Nanobody side chains at a strand of a Pseudomonas DUF4136 protein

An exposed protein strand poses a double chemical problem: a partner has to match its backbone hydrogen bonds while fitting side chains among greasy and polar neighbors. Here the strand belongs to a DUF4136 domain-containing protein from Pseudomonas, and the binder is a nanobody. All structures and effects on binding come from prediction, so they are plausible estimates and not measurements.

Target sequence: MSIYGMSVRDANEVETLGMSDFTLSKLAQVIIPASNSTGQGLRSDYIELDVPGYDPATCFVTIVPRVYAQYEQPGYFDGWGCVPVYRDLGGTKIAIYTYTNRRFATGVGGNYRDEWISSVVESVVEVVRVM

Starting nanobody: QVQLQESGGGLVQAGGSLRLSCAASGRTSSINTMGWFRKAPGKEREFVAAIFLKGDSTYYADSVKGRFAFSRDNAKNTVYLQMNSLKPEDTAVYYCVADDAKVIILYRPDLYPYWGQGTQVTVSS

Numbering is sequential along each chain, with no antibody scheme. At the start, the binder's CDR3 loop lies along the target strand, its backbone hydrogen bonding to target I31 through I104 and to target Q29 through L106 and Y107. From CDR2, F52 touches target I31 and P33, while Y59 reaches target I31, R66 and E122. Swaps are always in the binder, and each variant is built on and compared with the baseline, the best design so far.

1. Problem: Y107 lies against target K26, A28 and Q29, while P113 makes no lasting target contact. What follows from Y to I at position 107 with P to A at position 113? Solution: The variant is a better predicted binder and becomes the baseline. I107 keeps the same partners and backbone bond, A113 stays off the target, and binder K102 gains contact with target P33. Losing proline may let the loop settle differently, but neither swap is isolated.

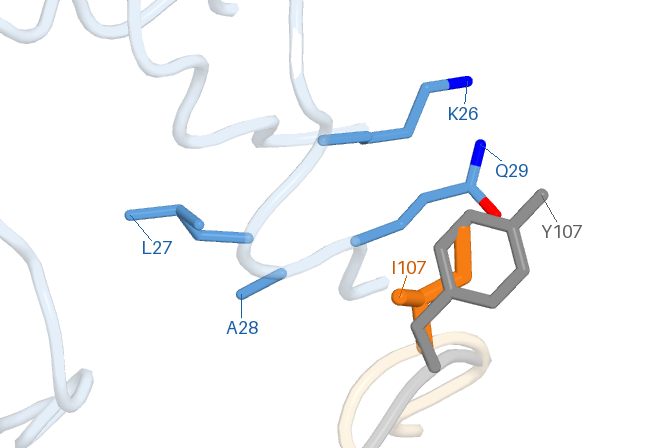
Y to I at position 107 near target K26, L27, A28 and Q29, with the old side chain gray, the new one orange and the target blue. Each close-up shows one of several predicted models, with close polar atoms joined by dashes; the text follows the consensus of the predictions, so the two can differ.

2. Problem: L106 bonds to the backbone of target Q29 and nestles against Q29 and I31. What does L to Y at position 106 do? Solution: It gives a far poorer predicted binder, with no reliable placement on the target. The long, rigid ring probably fits badly where leucine sat.

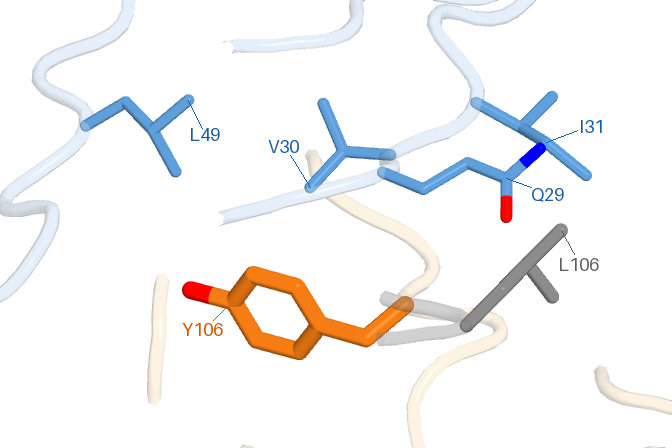
L to Y at position 106, with target Q29, V30, I31 and L49.

3. Problem: I105 touches target V30, and L106 touches Q29 and I31. How does I to L at position 105 fare with L to N at position 106? Solution: This is a far poorer predicted binder, and its pose is uncertain. Asparagine may cover I31 poorly, or leucine may hold the strand shape less well than isoleucine; the pairing leaves both possible.

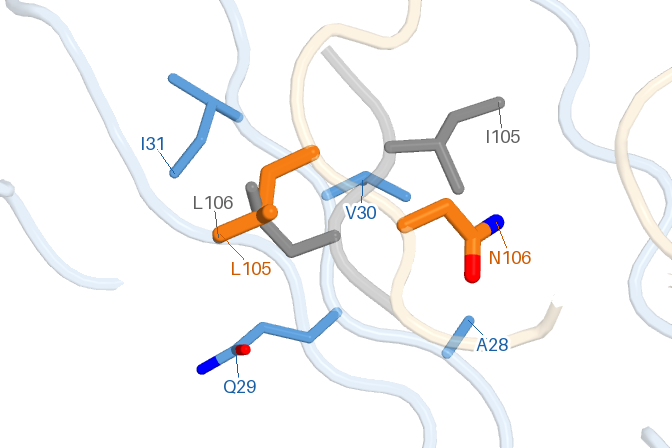
I to L at position 105 and L to N at position 106, with target A28, Q29, V30 and I31.

4. Problem: I107 meets target K26, A28 and Q29. What happens with I to T at position 107? Solution: The result is a far poorer predicted binder that the model cannot place with confidence. Threonine branches like isoleucine but is smaller and more polar, suggesting that this position needs substantial nonpolar surface.

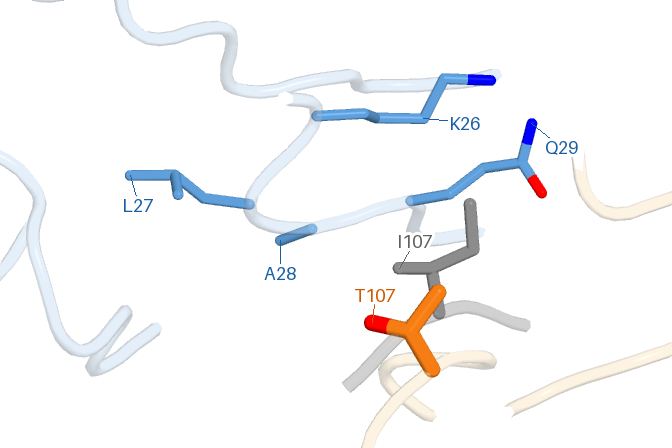
I to T at position 107, with target K26, L27, A28 and Q29.

5. Problem: In the baseline, R108 touches target A28 and P52 and hydrogen bonds to the P52 backbone. What comes of R to N at position 108? Solution: A far better predicted binder emerges, and it becomes the baseline. N108 keeps A28 and bonds to the backbone of target L27 instead, while binder F52 loses touch with target I31. A shorter, uncharged side chain may be easier to accommodate at this end of the strand.

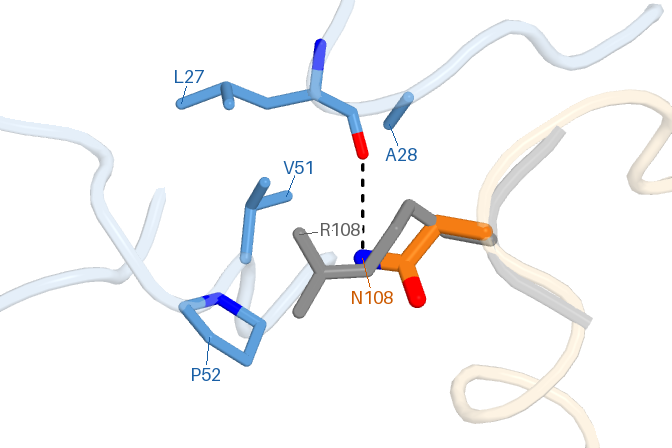
R to N at position 108, with target L27, A28, V51 and P52.

6. Problem: Binder F52 now rests against target P33. What is the effect of F to I at position 52? Solution: The variant is a far poorer predicted binder, with no dependable pose. Aromatic faces stack well against proline rings, and greasiness alone apparently cannot replace that fit.

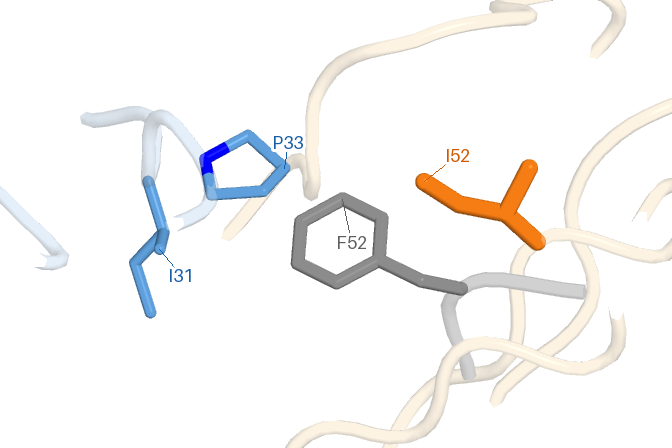
F to I at position 52, with target I31 and P33.

7. Problem: I107 contacts target K26, A28 and Q29, while N108 touches A28 and bonds to L27. What about I to L at position 107 with N to L at position 108? Solution: Predicted binding is about the same, so the baseline stays. L107 adds target L27, and L108 trades the hydrogen bond for contact with target V51 and P52. Binder L111 also meets target L49 and D50. The new packing may offset the lost bond, and the earlier gain may owe much to removing arginine.

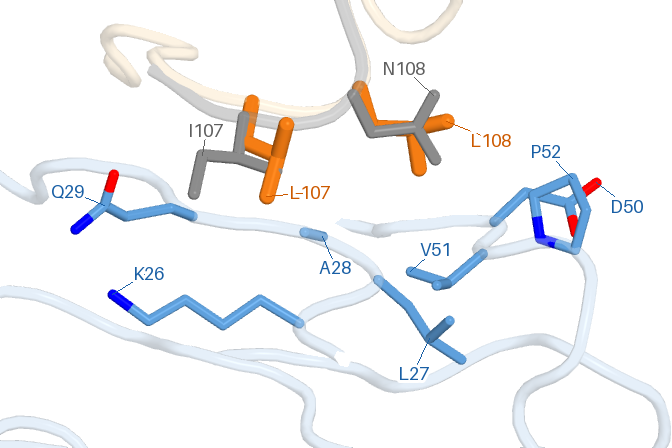
I to L at position 107 and N to L at position 108, with target K26, L27, A28, Q29, D50, V51 and P52.

8. Problem: K102 touches target P33, and I107 lies along K26, A28 and Q29. What results from K to N at position 102 with I to L at position 107? Solution: The variant is a comparable predicted binder and is not kept. Both positions retain their partners, and binder F52 regains target I31. Position 102 seems not to need a charge, and leucine appears to serve at 107.

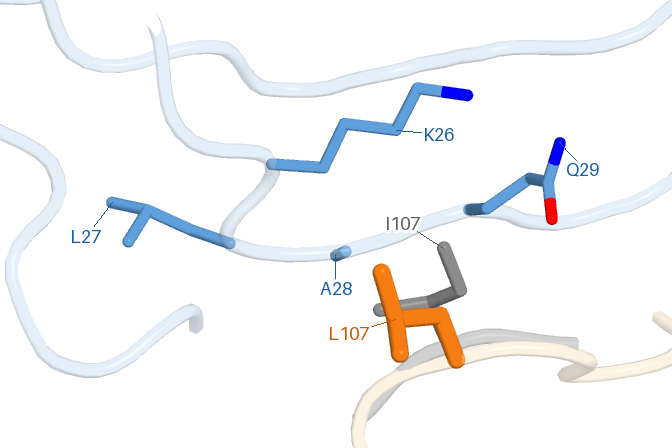
I to L at position 107, with target K26, L27, A28 and Q29.

9. Problem: Binder F52 contacts target P33, and L106 contacts Q29 and I31. How does F to M at position 52 combine with L to T at position 106? Solution: Together they make a far poorer predicted binder whose placement is unresolved. Methionine lacks the ring and threonine lacks leucine's nonpolar reach, so either could be responsible.

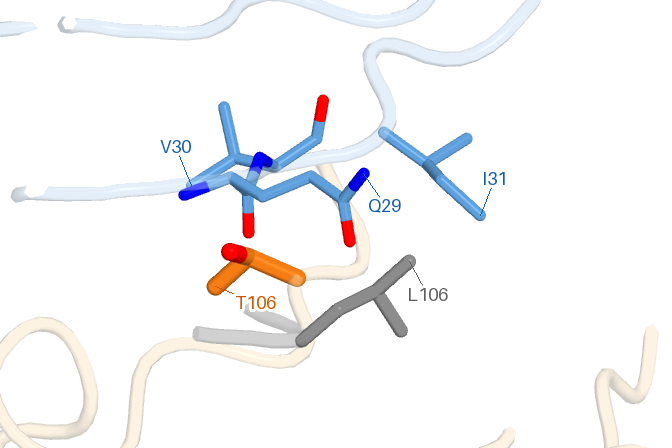
L to T at position 106, overlaid on the baseline's pose, with target Q29, V30 and I31.

10. Problem: Y59 touches target I31, R66 and E122 and hydrogen bonds to E122, while L111 only grazes target A28, D50 and V51. What follows Y to W at position 59 with L to I at position 111? Solution: This is a poorer predicted binder. W59 keeps the neighbors but loses the hydrogen bond, and I111 remains peripheral, now also brushing target L49. The missing hydroxyl is a plausible cause, though it is not isolated.

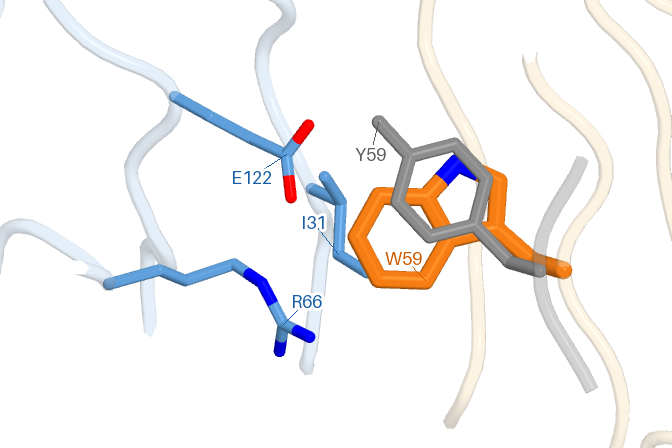
Y to W at position 59, with target I31, R66 and E122.

11. Problem: Y59 has those same partners, and A101 lightly brushes target I47. What do Y to H at position 59 and A to P at position 101 produce? Solution: They yield a far poorer predicted binder. Yet H59 keeps its contacts and the E122 bond, binder S57 also bonds to E122, and binder F52 regains I31, while P101 has no stable target contact. These contacts do not explain the drop; proline may distort CDR3, or histidine may fill the site less well.

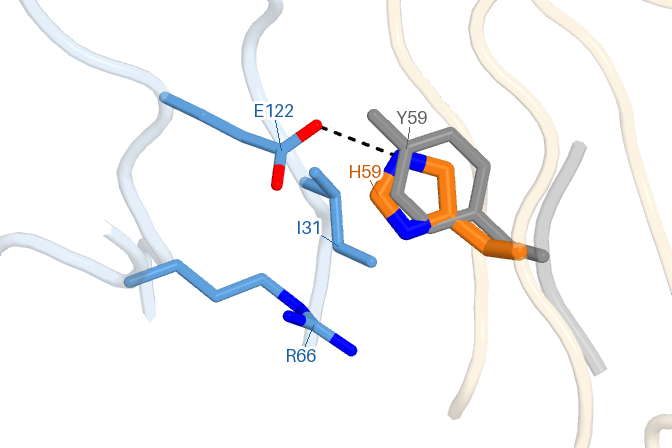
Y to H at position 59, with target I31, R66 and E122.

12. Problem: I104 meets target I31 through both contact and backbone bonding, and I107 meets K26, A28 and Q29. What happens with I to Y at position 104 and I to Q at position 107? Solution: The variant is a far poorer predicted binder, without a trustworthy pose. Tyrosine may crowd the paired strands, and glutamine may be too polar, as threonine seemed to be at 107. The causes cannot be separated.

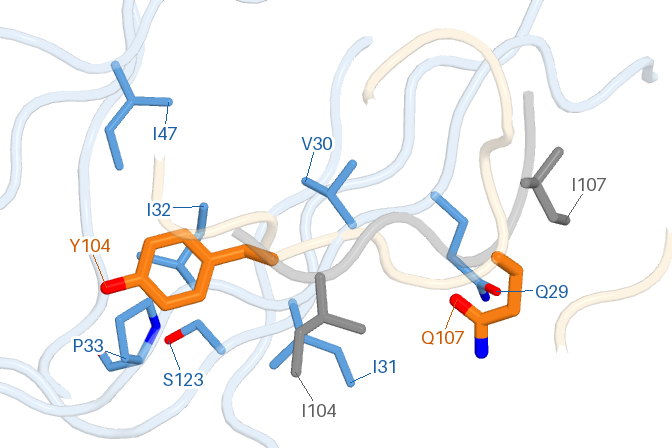
I to Y at position 104 and I to Q at position 107, overlaid on the baseline's pose, with target Q29, V30, I31, I32, P33, I47 and S123.

13. Problem: A101 skims target I47, and I107 contacts K26, A28 and Q29. What comes of A to R at position 101 with I to Y at position 107? Solution: The pair gives a better predicted binder and becomes the baseline. R101 lies against I47 and hydrogen bonds to the backbone of target E48. The restored Y107 adds target L27, and binder F52 regains I31. Arginine's reach and the broad ring may both help, so neither this variant nor the first settles whether tyrosine beats isoleucine.

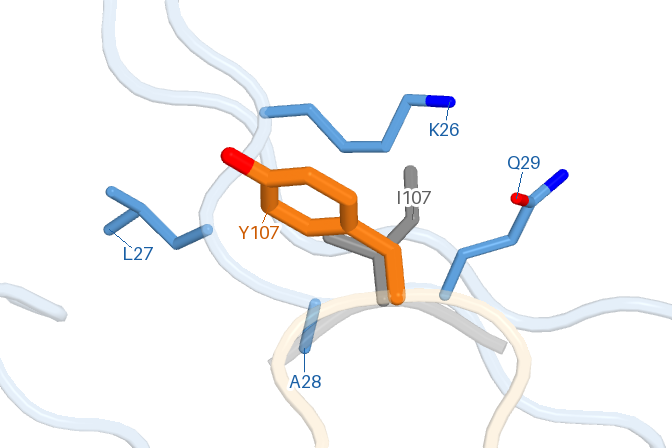
I to Y at position 107, with target K26, L27, A28 and Q29.

14. Problem: L106 touches target Q29 and I31, and Y107 spans K26 through Q29. How do L to F at position 106 and Y to W at position 107 fare? Solution: The outcome is a far poorer predicted binder. Both keep their partners, and W107 adds a bond to the K26 backbone, but binder F52 and I104 no longer press against target I31. The larger rings may disturb the neighboring fit.

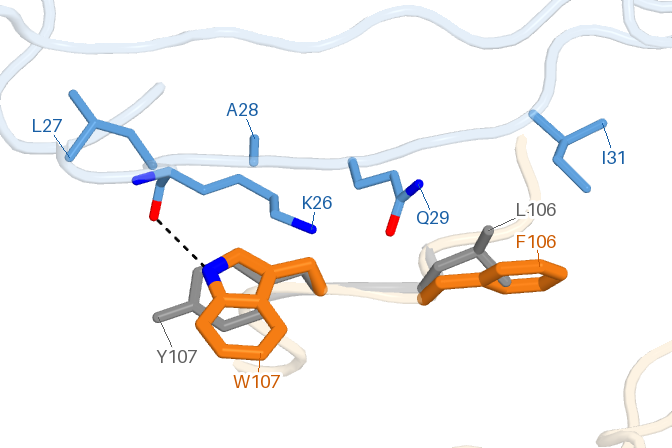
L to F at position 106 and Y to W at position 107, with target K26, L27, A28, Q29 and I31.

15. Problem: L106 contacts target Q29 and I31 and pairs with the Q29 backbone. What does L to P at position 106 do? Solution: It makes a far poorer predicted binder. P106 still touches both residues, and binder V103 and N108 gain contacts with target V30 and A28 respectively, but the backbone bond at 106 disappears. Proline has no amide hydrogen to donate, which likely breaks the strand pairing.

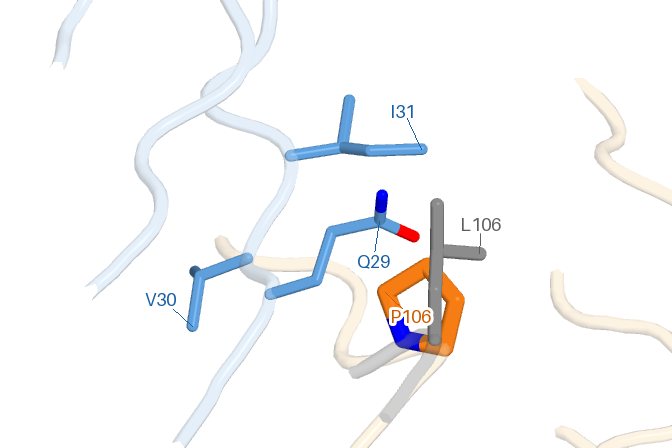
L to P at position 106, with target Q29, V30 and I31.

16. Problem: K102 touches target P33, and V103 touches I47. What results from K to F at position 102 with V to F at position 103? Solution: This is a far poorer predicted binder, and no convincing pose is found. Adjacent rings may overcrowd the loop, although either one could be the cause.

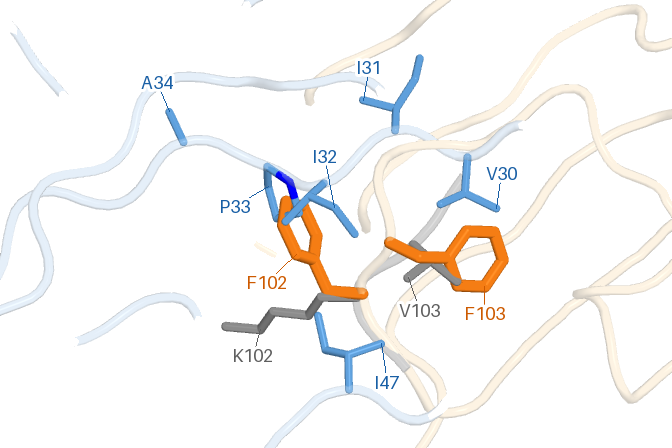
K to F at position 102 and V to F at position 103, overlaid on the baseline's pose, with target V30, I31, I32, P33, A34 and I47.

17. Problem: V103 sits against target I47. What is the effect of V to M at position 103? Solution: Predicted binding is essentially unchanged, and the baseline stays. M103 contacts target L49 instead, apparently exchanging one nonpolar contact for another of similar value.

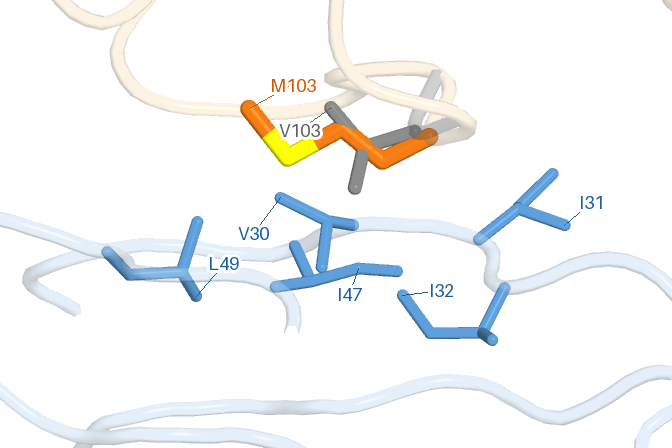
V to M at position 103, with target V30, I31, I32, I47 and L49.

The best design overall is variant 13, a far better predicted binder than the start, with a confidently modelled interface. It carries A to R at position 101, R to N at position 108 and P to A at position 113, with tyrosine back at 107.

Final nanobody: QVQLQESGGGLVQAGGSLRLSCAASGRTSSINTMGWFRKAPGKEREFVAAIFLKGDSTYYADSVKGRFAFSRDNAKNTVYLQMNSLKPEDTAVYYCVADDRKVIILYNPDLYAYWGQGTQVTVSS

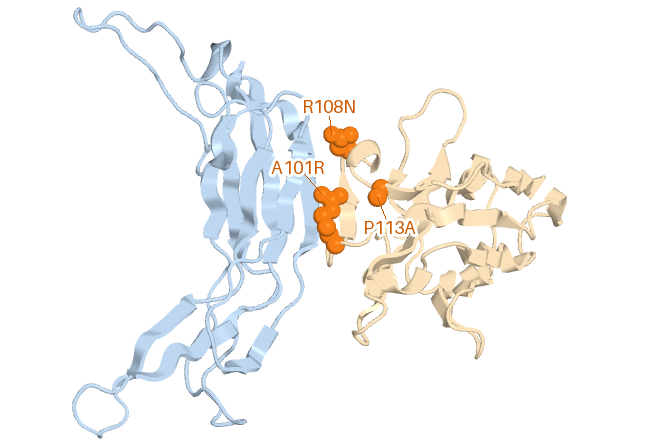
The whole final complex, with the target pale blue, the binder pale orange and side chains that differ from the start as orange spheres.

For this target, the predictions favor a CDR3 whose positions 104, 106 and 107 pair with the backbone of target I31 and Q29. They favor keeping leucine at 106, since every variant replacing it fares far worse, and a sizeable nonpolar or aromatic side chain at 107: isoleucine, leucine or tyrosine. Isoleucines at 104 and 105 are the cautious choice, though they were changed only alongside other swaps.

Around this core, the predictions favor an uncharged residue over arginine at 108, phenylalanine at binder position 52 against target P33, and tyrosine at 59 beside target E122. Arginine at 101, reaching target I47 and E48, is promising but not isolated. Position 102 appears to accept lysine or asparagine, and 103 valine or methionine. The predictions argue against proline or tyrosine at 106, threonine at 107 and isoleucine at 52, and more tentatively against adding bulky rings at 102 to 104.